# Antibody variants against a DUF1830 protein

The target is a DUF1830 domain-containing protein from Leptolyngbyaceae.

Target sequence: MNSLSTSVRSALTFGLCCYVNSTPQVQIARIANIENWYFERVVFPGQRLLFEAPDNAHLEIHTGAIASAVLTDTIACSSLKVKSSEG

Starting antibody Fv, numbered sequentially along each chain: VH: QVQLVQSGAEVKKPGASVKVSCKASGYTSDYYMINWMRQAPGQGLEWMGWIVNDDGLLTYADKFQGRVTFTLDTSISTAYMELSRLRSDDTAVYYCARVDYDIYYDDEAFKIWGQGTLVTVSS VL: DVVMTQSPLSLPVTLGQPASISCRSSQSLLYVEGRSDLHWYLQKPGQSPQLLIYLGSDRFSGVPDRFSGSGSGTDFTLKISRVEAEDVGVYYCMQKIGLRFTFGQGTKLEIK

Modelled complex:
Amino acid sequence: MNSLSTSVRSALTFGLCCYVNSTPQVQIARIANIENWYFERVVFPGQRLLFEAPDNAHLEIHTGAIASAVLTDTIACSSLKVKSSEG
Amino acid sequence: QVQLVQSGAEVKKPGASVKVSCKASGYTSDYYMINWMRQAPGQGLEWMGWIVNDDGLLTYADKFQGRVTFTLDTSISTAYMELSRLRSDDTAVYYCARVDYDIYYDDEAFKIWGQGTLVTVSS
Amino acid sequence: DVVMTQSPLSLPVTLGQPASISCRSSQSLLYVEGRSDLHWYLQKPGQSPQLLIYLGSDRFSGVPDRFSGSGSGTDFTLKISRVEAEDVGVYYCMQKIGLRFTFGQGTKLEIK
Repeated sequence: MNSLSTSVRSALTFGLCCYVNSTPQVQIARIANIENWYFERVVFPGQRLLFEAPDNAHLEIHTGAIASAVLTDTIACSSLKVKSSEG
Repeated sequence: QVQLVQSGAEVKKPGASVKVSCKASGYTSDYYMINWMRQAPGQGLEWMGWIVNDDGLLTYADKFQGRVTFTLDTSISTAYMELSRLRSDDTAVYYCARVDYDIYYDDEAFKIWGQGTLVTVSS
Repeated sequence: DVVMTQSPLSLPVTLGQPASISCRSSQSLLYVEGRSDLHWYLQKPGQSPQLLIYLGSDRFSGVPDRFSGSGSGTDFTLKISRVEAEDVGVYYCMQKIGLRFTFGQGTKLEIK
């Protein structure tokens, strides 16, 4: 498992991921477990989020206002990968 | 294309409140974020916070927490920023900016800006 | 808080010559390889700001191709290959971390 701080980010282990907010609540999707790399987006109900992430990234799902938002899920981005031939 | 039209200039005394409106016209997305900024005379842009048009999710910049209130009236596509307990250093042009969330979005850049509202707080 | 530092703060340029504006973030802004949550705005005299470049390098619709953005992580550059009179104004970089936005101090571009 890749835990090194800097050189790993240039190794091209990124994959295309898709997350769908299937809840009726607005969410904040965030990846903060990768050193020197950061991802964060607002995701409305029913909205699809298409993004590239390292295989070892974890997508945090926060629900509610930012000041009072609660972490409600943590999803391995490897489980969100789209197939390369889905086009 | 969405256009944002803000309310007119205001002159206020210290201690008063001001409420600036930001009305969207034209095409409107089902989901959007309204950001508020201000710019004091001769100074740079300063972010004040945002509000989204779903479930009341909002954030205020720390500097304005406790003095600013954002609201939305979605039935007339209008956002409001109210700043209370005004001081002379609140004199600025206040801007709204909109982020639309379509089926595919990949950024939260401010693509659409209101024309600005000058608020003067004077003795 | 994330600190955004622009340089230079004042940039006099001769018409037709290139210009370069630097923006440095105190924290990494890397989103996807080669694209970061960093945006560039131009505020022309007497006008509202307008978006020029988003995600570090993507030109917004209608922006002339003489404008380009580059960089990643903490160091970003806006370049104008040939400055025109309409390019006068104040340029701002803006970042997002924690869904909180921060502007650089601004770079005033003037024709000398």

All structures and binding effects here are computed by a model, not measured.

## Round 1

Problem: What does heavy-chain G56D + light-chain V32S do to the starting baseline?

Solution: Predicted binding is essentially unchanged, so the baseline stays. Heavy-chain position 56 makes no lasting target contact as glycine or aspartate. Light-chain S32 lies against target E52, as valine does, suggesting that this contact needs no hydrophobic side chain.

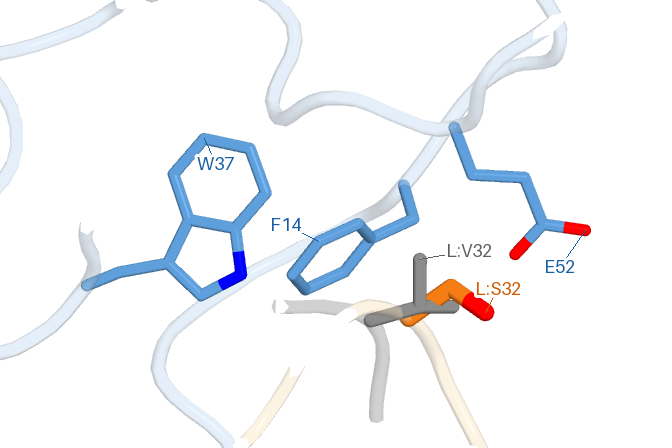
Light-chain V32S near target F14, W37 and E52, with the old side chain gray, the new one orange and target residues blue. Each close-up shows one of several predicted models, with close polar atoms joined by dashes; the text follows the consensus of the predictions, so the two can differ.

## Round 2

Problem: How does light-chain L55D fare?

Solution: The calculation shows no real preference, and the mutation is set aside. Neither residue steadily contacts the target, which may explain why the added charge matters little, although some contacts shift elsewhere.

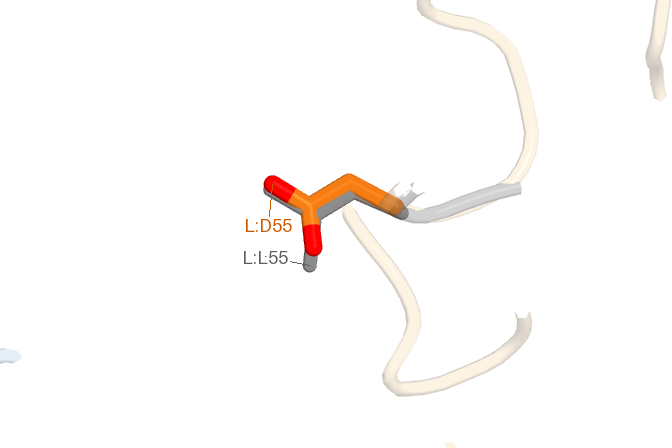
Light-chain L55D, with the old binder overlaid on the new pose and no target residue near enough to draw.

## Round 3

Problem: What happens when heavy-chain D55G removes a CDR-H2 side chain?

Solution: Predicted affinity rises, making this the baseline. Aspartate rests against target V26 and hydrogen-bonds to its backbone, whereas glycine only grazes target A65. Elsewhere, heavy-chain E108 gains a salt bridge to target R41 and light-chain Y31 meets target F51, while other contacts disappear. The local contacts alone do not explain the gain.

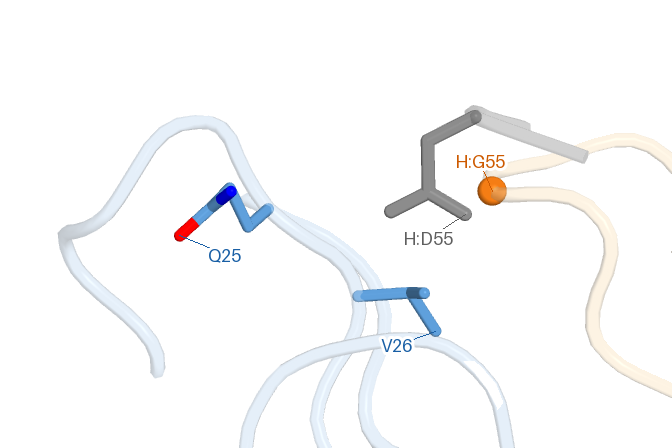
Heavy-chain D55G beside target Q25 and V26.

## Round 4

Problem: How does heavy-chain V52L + G55E compare?

Solution: Predicted affinity holds about level, and neither mutation is kept. Leucine retains valine's contact with target F44 and adds target V42, while glutamate reaches target V26 and G64. The salt bridge from heavy-chain E108 to target R41 is lost, possibly offsetting the extra packing.

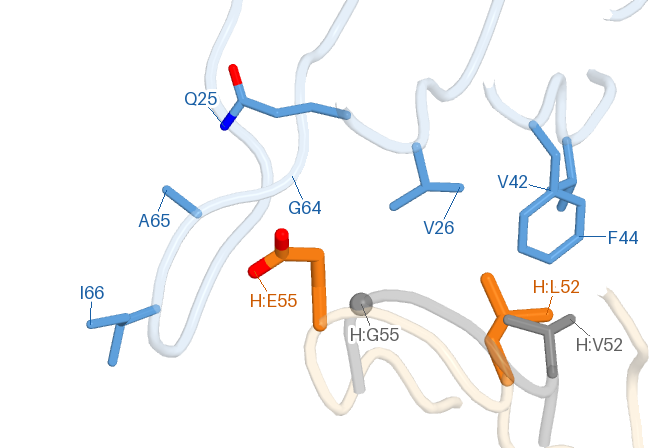
Heavy-chain V52L + G55E among target V26, V42, F44 and G64.

## Round 5

Problem: What follows from heavy-chain Y31I + light-chain V32H?

Solution: Predicted binding is greatly reduced, and the baseline stands. In the baseline, heavy-chain Y31 lies against target F44 and P45, and light-chain V32 against target F51 and E52. The model cannot place the variant reliably, so its contacts are unknown. Losing an aromatic ring or crowding the valine's site could each be responsible.

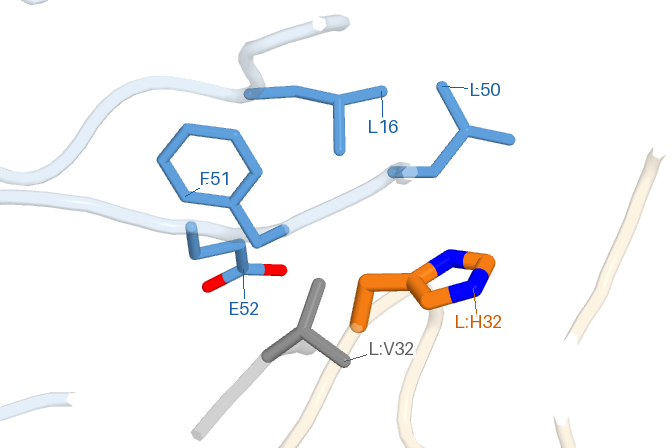
Light-chain V32H with target L16, L50, F51 and E52.

## Round 6

Problem: What is the effect of heavy-chain D54I + light-chain Y31N?

Solution: The pair is predicted to bind worse and is dropped. Isoleucine keeps aspartate's contacts with target V26 and F44 and adds P45. Light-chain Y31 nestles among target F39, R41 and F51 and hydrogen-bonds to the target backbone at L50 and E52, whereas asparagine merely brushes R41. Losing that ring is the likelier cause, though it is not tested alone.

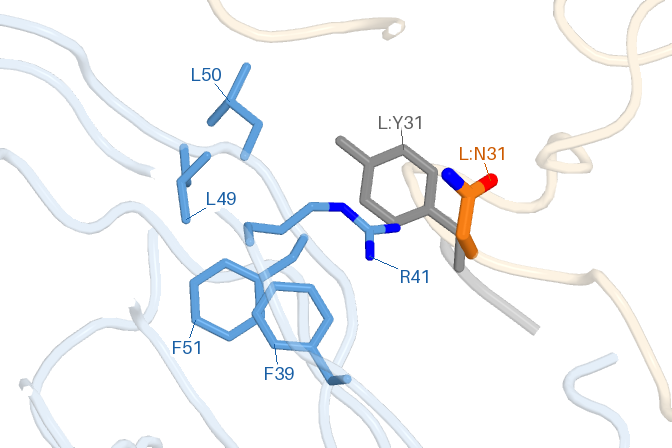
Light-chain Y31N facing target F39, R41, L50 and F51.

## Round 7

Problem: Where does heavy-chain D106M + light-chain G98R lead?

Solution: The pair is expected to enhance affinity and joins the baseline. Methionine, like the aspartate it replaces, only skims target R41. Arginine lies against target Y38, which glycine hardly reaches. Covering that ring or shedding an acidic group might help, but the two effects cannot be separated here.

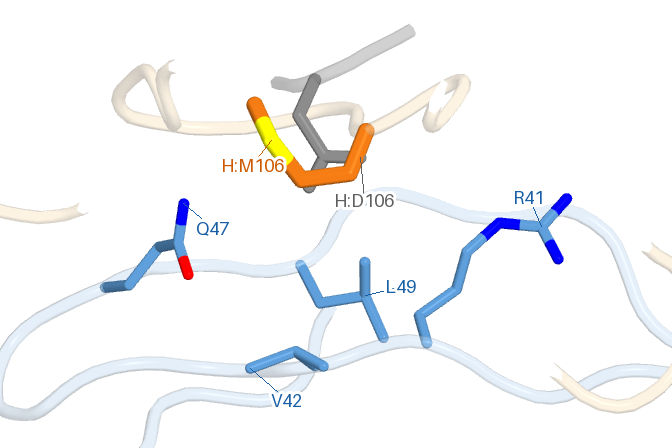
Heavy-chain D106M near target R41, V42, Q47 and L49.

## Round 8

Problem: How does the calculation judge heavy-chain L57F + Y101I?

Solution: Predicted affinity falls, so both are discarded. Phenylalanine keeps leucine's contacts with target V26, I28 and A69 but loses S68. Tyrosine spans target V42 and F44, while the shorter isoleucine reaches only F44. A poorer fit to this largely hydrophobic surface at either position could account for the result.

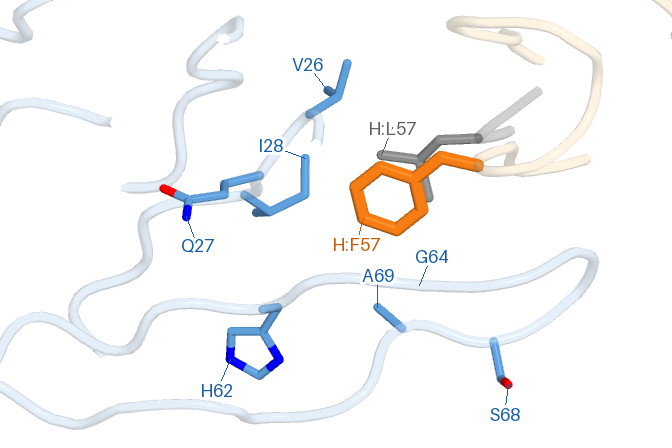
Heavy-chain L57F among target V26, I28, S68 and A69.

## Round 9

Problem: What does light-chain L30F + K96T do?

Solution: Predicted binding is improved, and both enter the baseline. Leucine contacts target R9, whereas phenylalanine settles against target F14 and E52, its backbone hydrogen-bonding to target W37. Threonine makes little contact but removes a positive charge beside target R41. Aromatic packing and relief of repulsion are both plausible contributors.

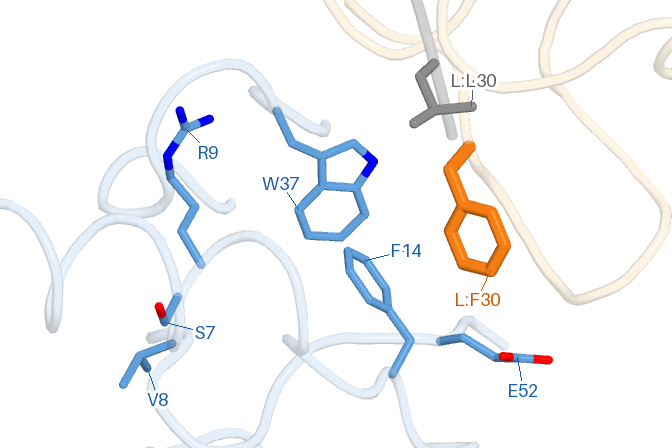
Light-chain L30F with target R9, F14, W37 and E52.

## Round 10

Problem: How does heavy-chain W50F + light-chain D37Y fare?

Solution: It is disfavored by the calculation, leaving the baseline in place. Phenylalanine touches target V42, as tryptophan does. Tyrosine lies against target F39 and R41 but gives up aspartate's salt bridge to R41. That lost charge pairing is a likely cost, although the smaller heavy-chain ring may contribute.

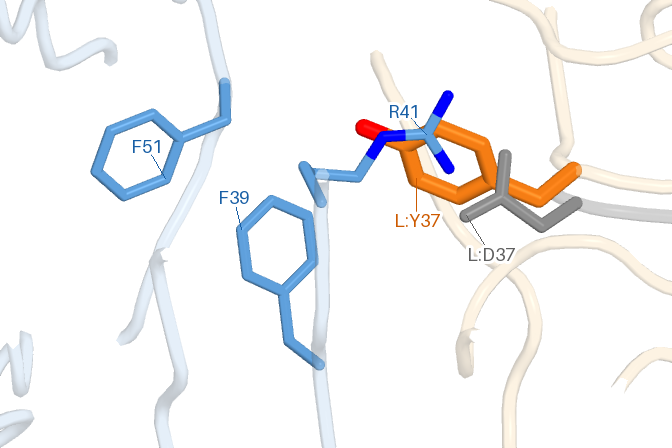
Light-chain D37Y beside target F39, R41 and F51.

## Round 11

Problem: What comes of heavy-chain Y104F + light-chain R98A?

Solution: Predicted binding is about the same, and neither is adopted. Phenylalanine trades tyrosine's faint contact with target L50 for packing against target R48. Alanine loses arginine's contact with target E40 but still meets Y38, suggesting that a positive charge is not essential here.

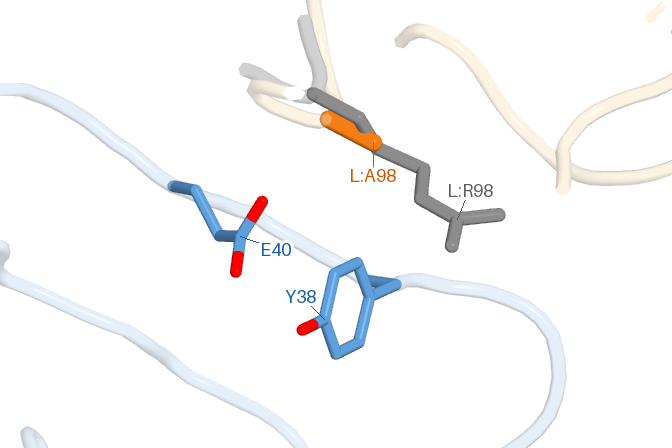
Light-chain R98A next to target Y38 and E40.

## Round 12

Problem: What does heavy-chain D54M do on its own?

Solution: Predicted affinity hardly moves, so aspartate stays. Methionine gives up the hydrogen bond to the backbone of target V26, remains against V26 and F44, and adds P45. The extra nonpolar contact may compensate for the bond.

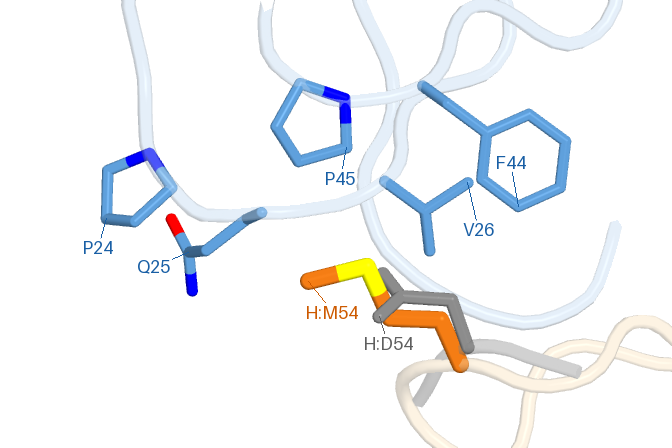
Heavy-chain D54M near target V26, F44 and P45.

## Round 13

Problem: How does heavy-chain D54N compare with the baseline?

Solution: It is predicted to bind about equally well and is not kept. Asparagine preserves both the hydrogen bond to the backbone of target V26 and the packing against V26 and F44. The negative charge therefore seems dispensable.

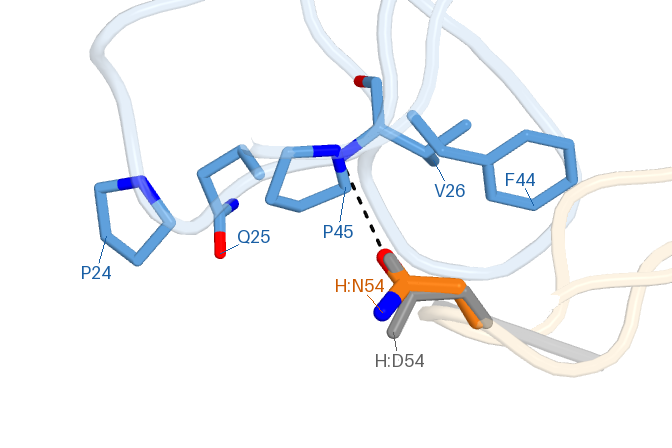
Heavy-chain D54N beside target V26, F44 and P45.

## Round 14

Problem: What happens with heavy-chain V52I + light-chain F30Y?

Solution: Predicted binding is effectively unchanged, as is the baseline. Isoleucine adds target V26 to valine's contact with F44, and tyrosine keeps phenylalanine's contacts while adding a hydrogen bond to target E52. Heavy-chain D54 meanwhile loses its hold on target V26, perhaps cancelling those additions.

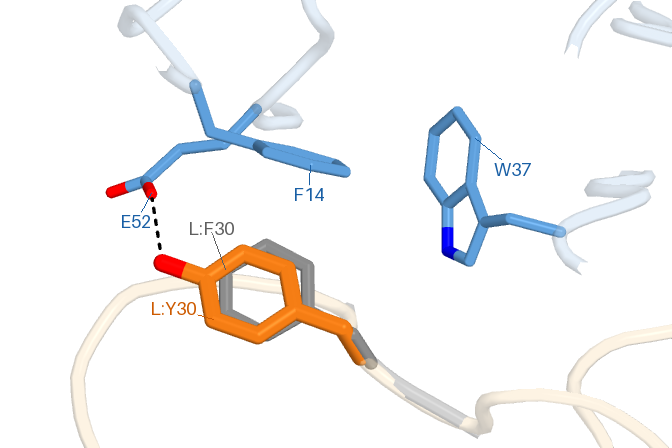
Light-chain F30Y with target F14, W37 and E52.

## Round 15

Problem: What is the effect of heavy-chain I103W + light-chain I97L?

Solution: The pair is expected to reduce affinity and is left out. Tryptophan leans on target R48, which isoleucine only grazes. Light-chain I97 contacts target F39 and forms a backbone-to-backbone hydrogen bond with target E40, while leucine loses both and meets target Y38. Beta-branched isoleucine may better support that strand-like pairing, though the bulky tryptophan could share the blame.

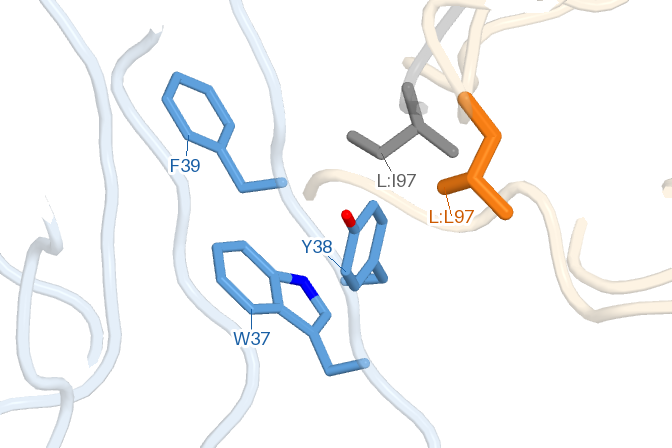
Light-chain I97L alongside target W37, Y38 and F39.

## Round 16

Problem: How does heavy-chain N53T fare?

Solution: It is neither favored nor disfavored by the calculation, and the baseline stays. Both side chains make only glancing contact with target F44, so the exchange probably alters little at the interface.

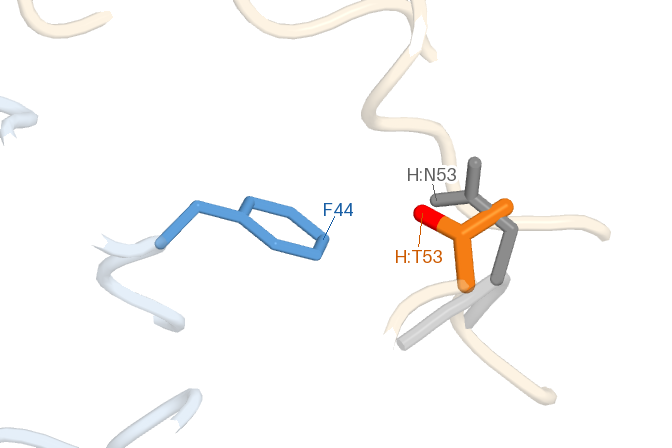
Heavy-chain N53T near target F44.

## The best design

The best design is the baseline from round 9, carrying heavy-chain D55G + D106M and light-chain L30F + K96T + G98R. It is predicted to bind far better than the start, and its interface is modelled with confidence.

Final sequence: VH: QVQLVQSGAEVKKPGASVKVSCKASGYTSDYYMINWMRQAPGQGLEWMGWIVNDGGLLTYADKFQGRVTFTLDTSISTAYMELSRLRSDDTAVYYCARVDYDIYYMDEAFKIWGQGTLVTVSS VL: DVVMTQSPLSLPVTLGQPASISCRSSQSLFYVEGRSDLHWYLQKPGQSPQLLIYLGSDRFSGVPDRFSGSGSGTDFTLKISRVEAEDVGVYYCMQTIRLRFTFGQGTKLEIK

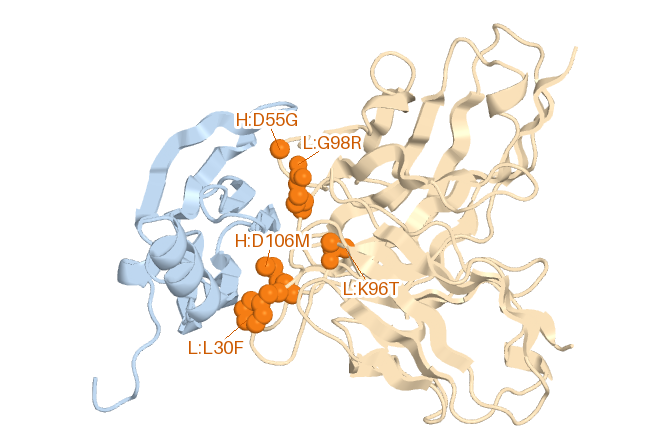
The whole final complex, with the target pale blue, the binder pale orange and side chains that differ from the start as orange spheres.

## What this target wants from a binder

On the light chain, the predictions favor aromatic residues in CDR-L1: phenylalanine or tyrosine at position 30, against target F14 and E52, and tyrosine at 31, among target F39, R41 and F51. Around target R41, they favor aspartate at light-chain 37 and uncharged threonine at 96. Light-chain I97 and L99 hold target E40 through backbone hydrogen bonds, while light-chain 98 meets target Y38 as either arginine or alanine.

On the heavy chain, the favored design covers the hydrophobic patch of target V26, I28, V42, F44 and P45 with aromatic residues at 31, 50 and 101 and aliphatic ones at 52 and 57. Glycine is preferred to aspartate at heavy-chain 55, and position 54 accepts aspartate, asparagine or methionine. In the final model, heavy-chain M106 lies against target R41, Q47 and L49.

The predictions argue against replacing the tyrosines at heavy-chain 31 and 101 or light-chain 31, breaking light-chain D37's salt bridge, placing a positive charge beside target R41, or disturbing the backbone pairing with target E40. Most of these preferences come from paired mutations, so each position's share remains an inference.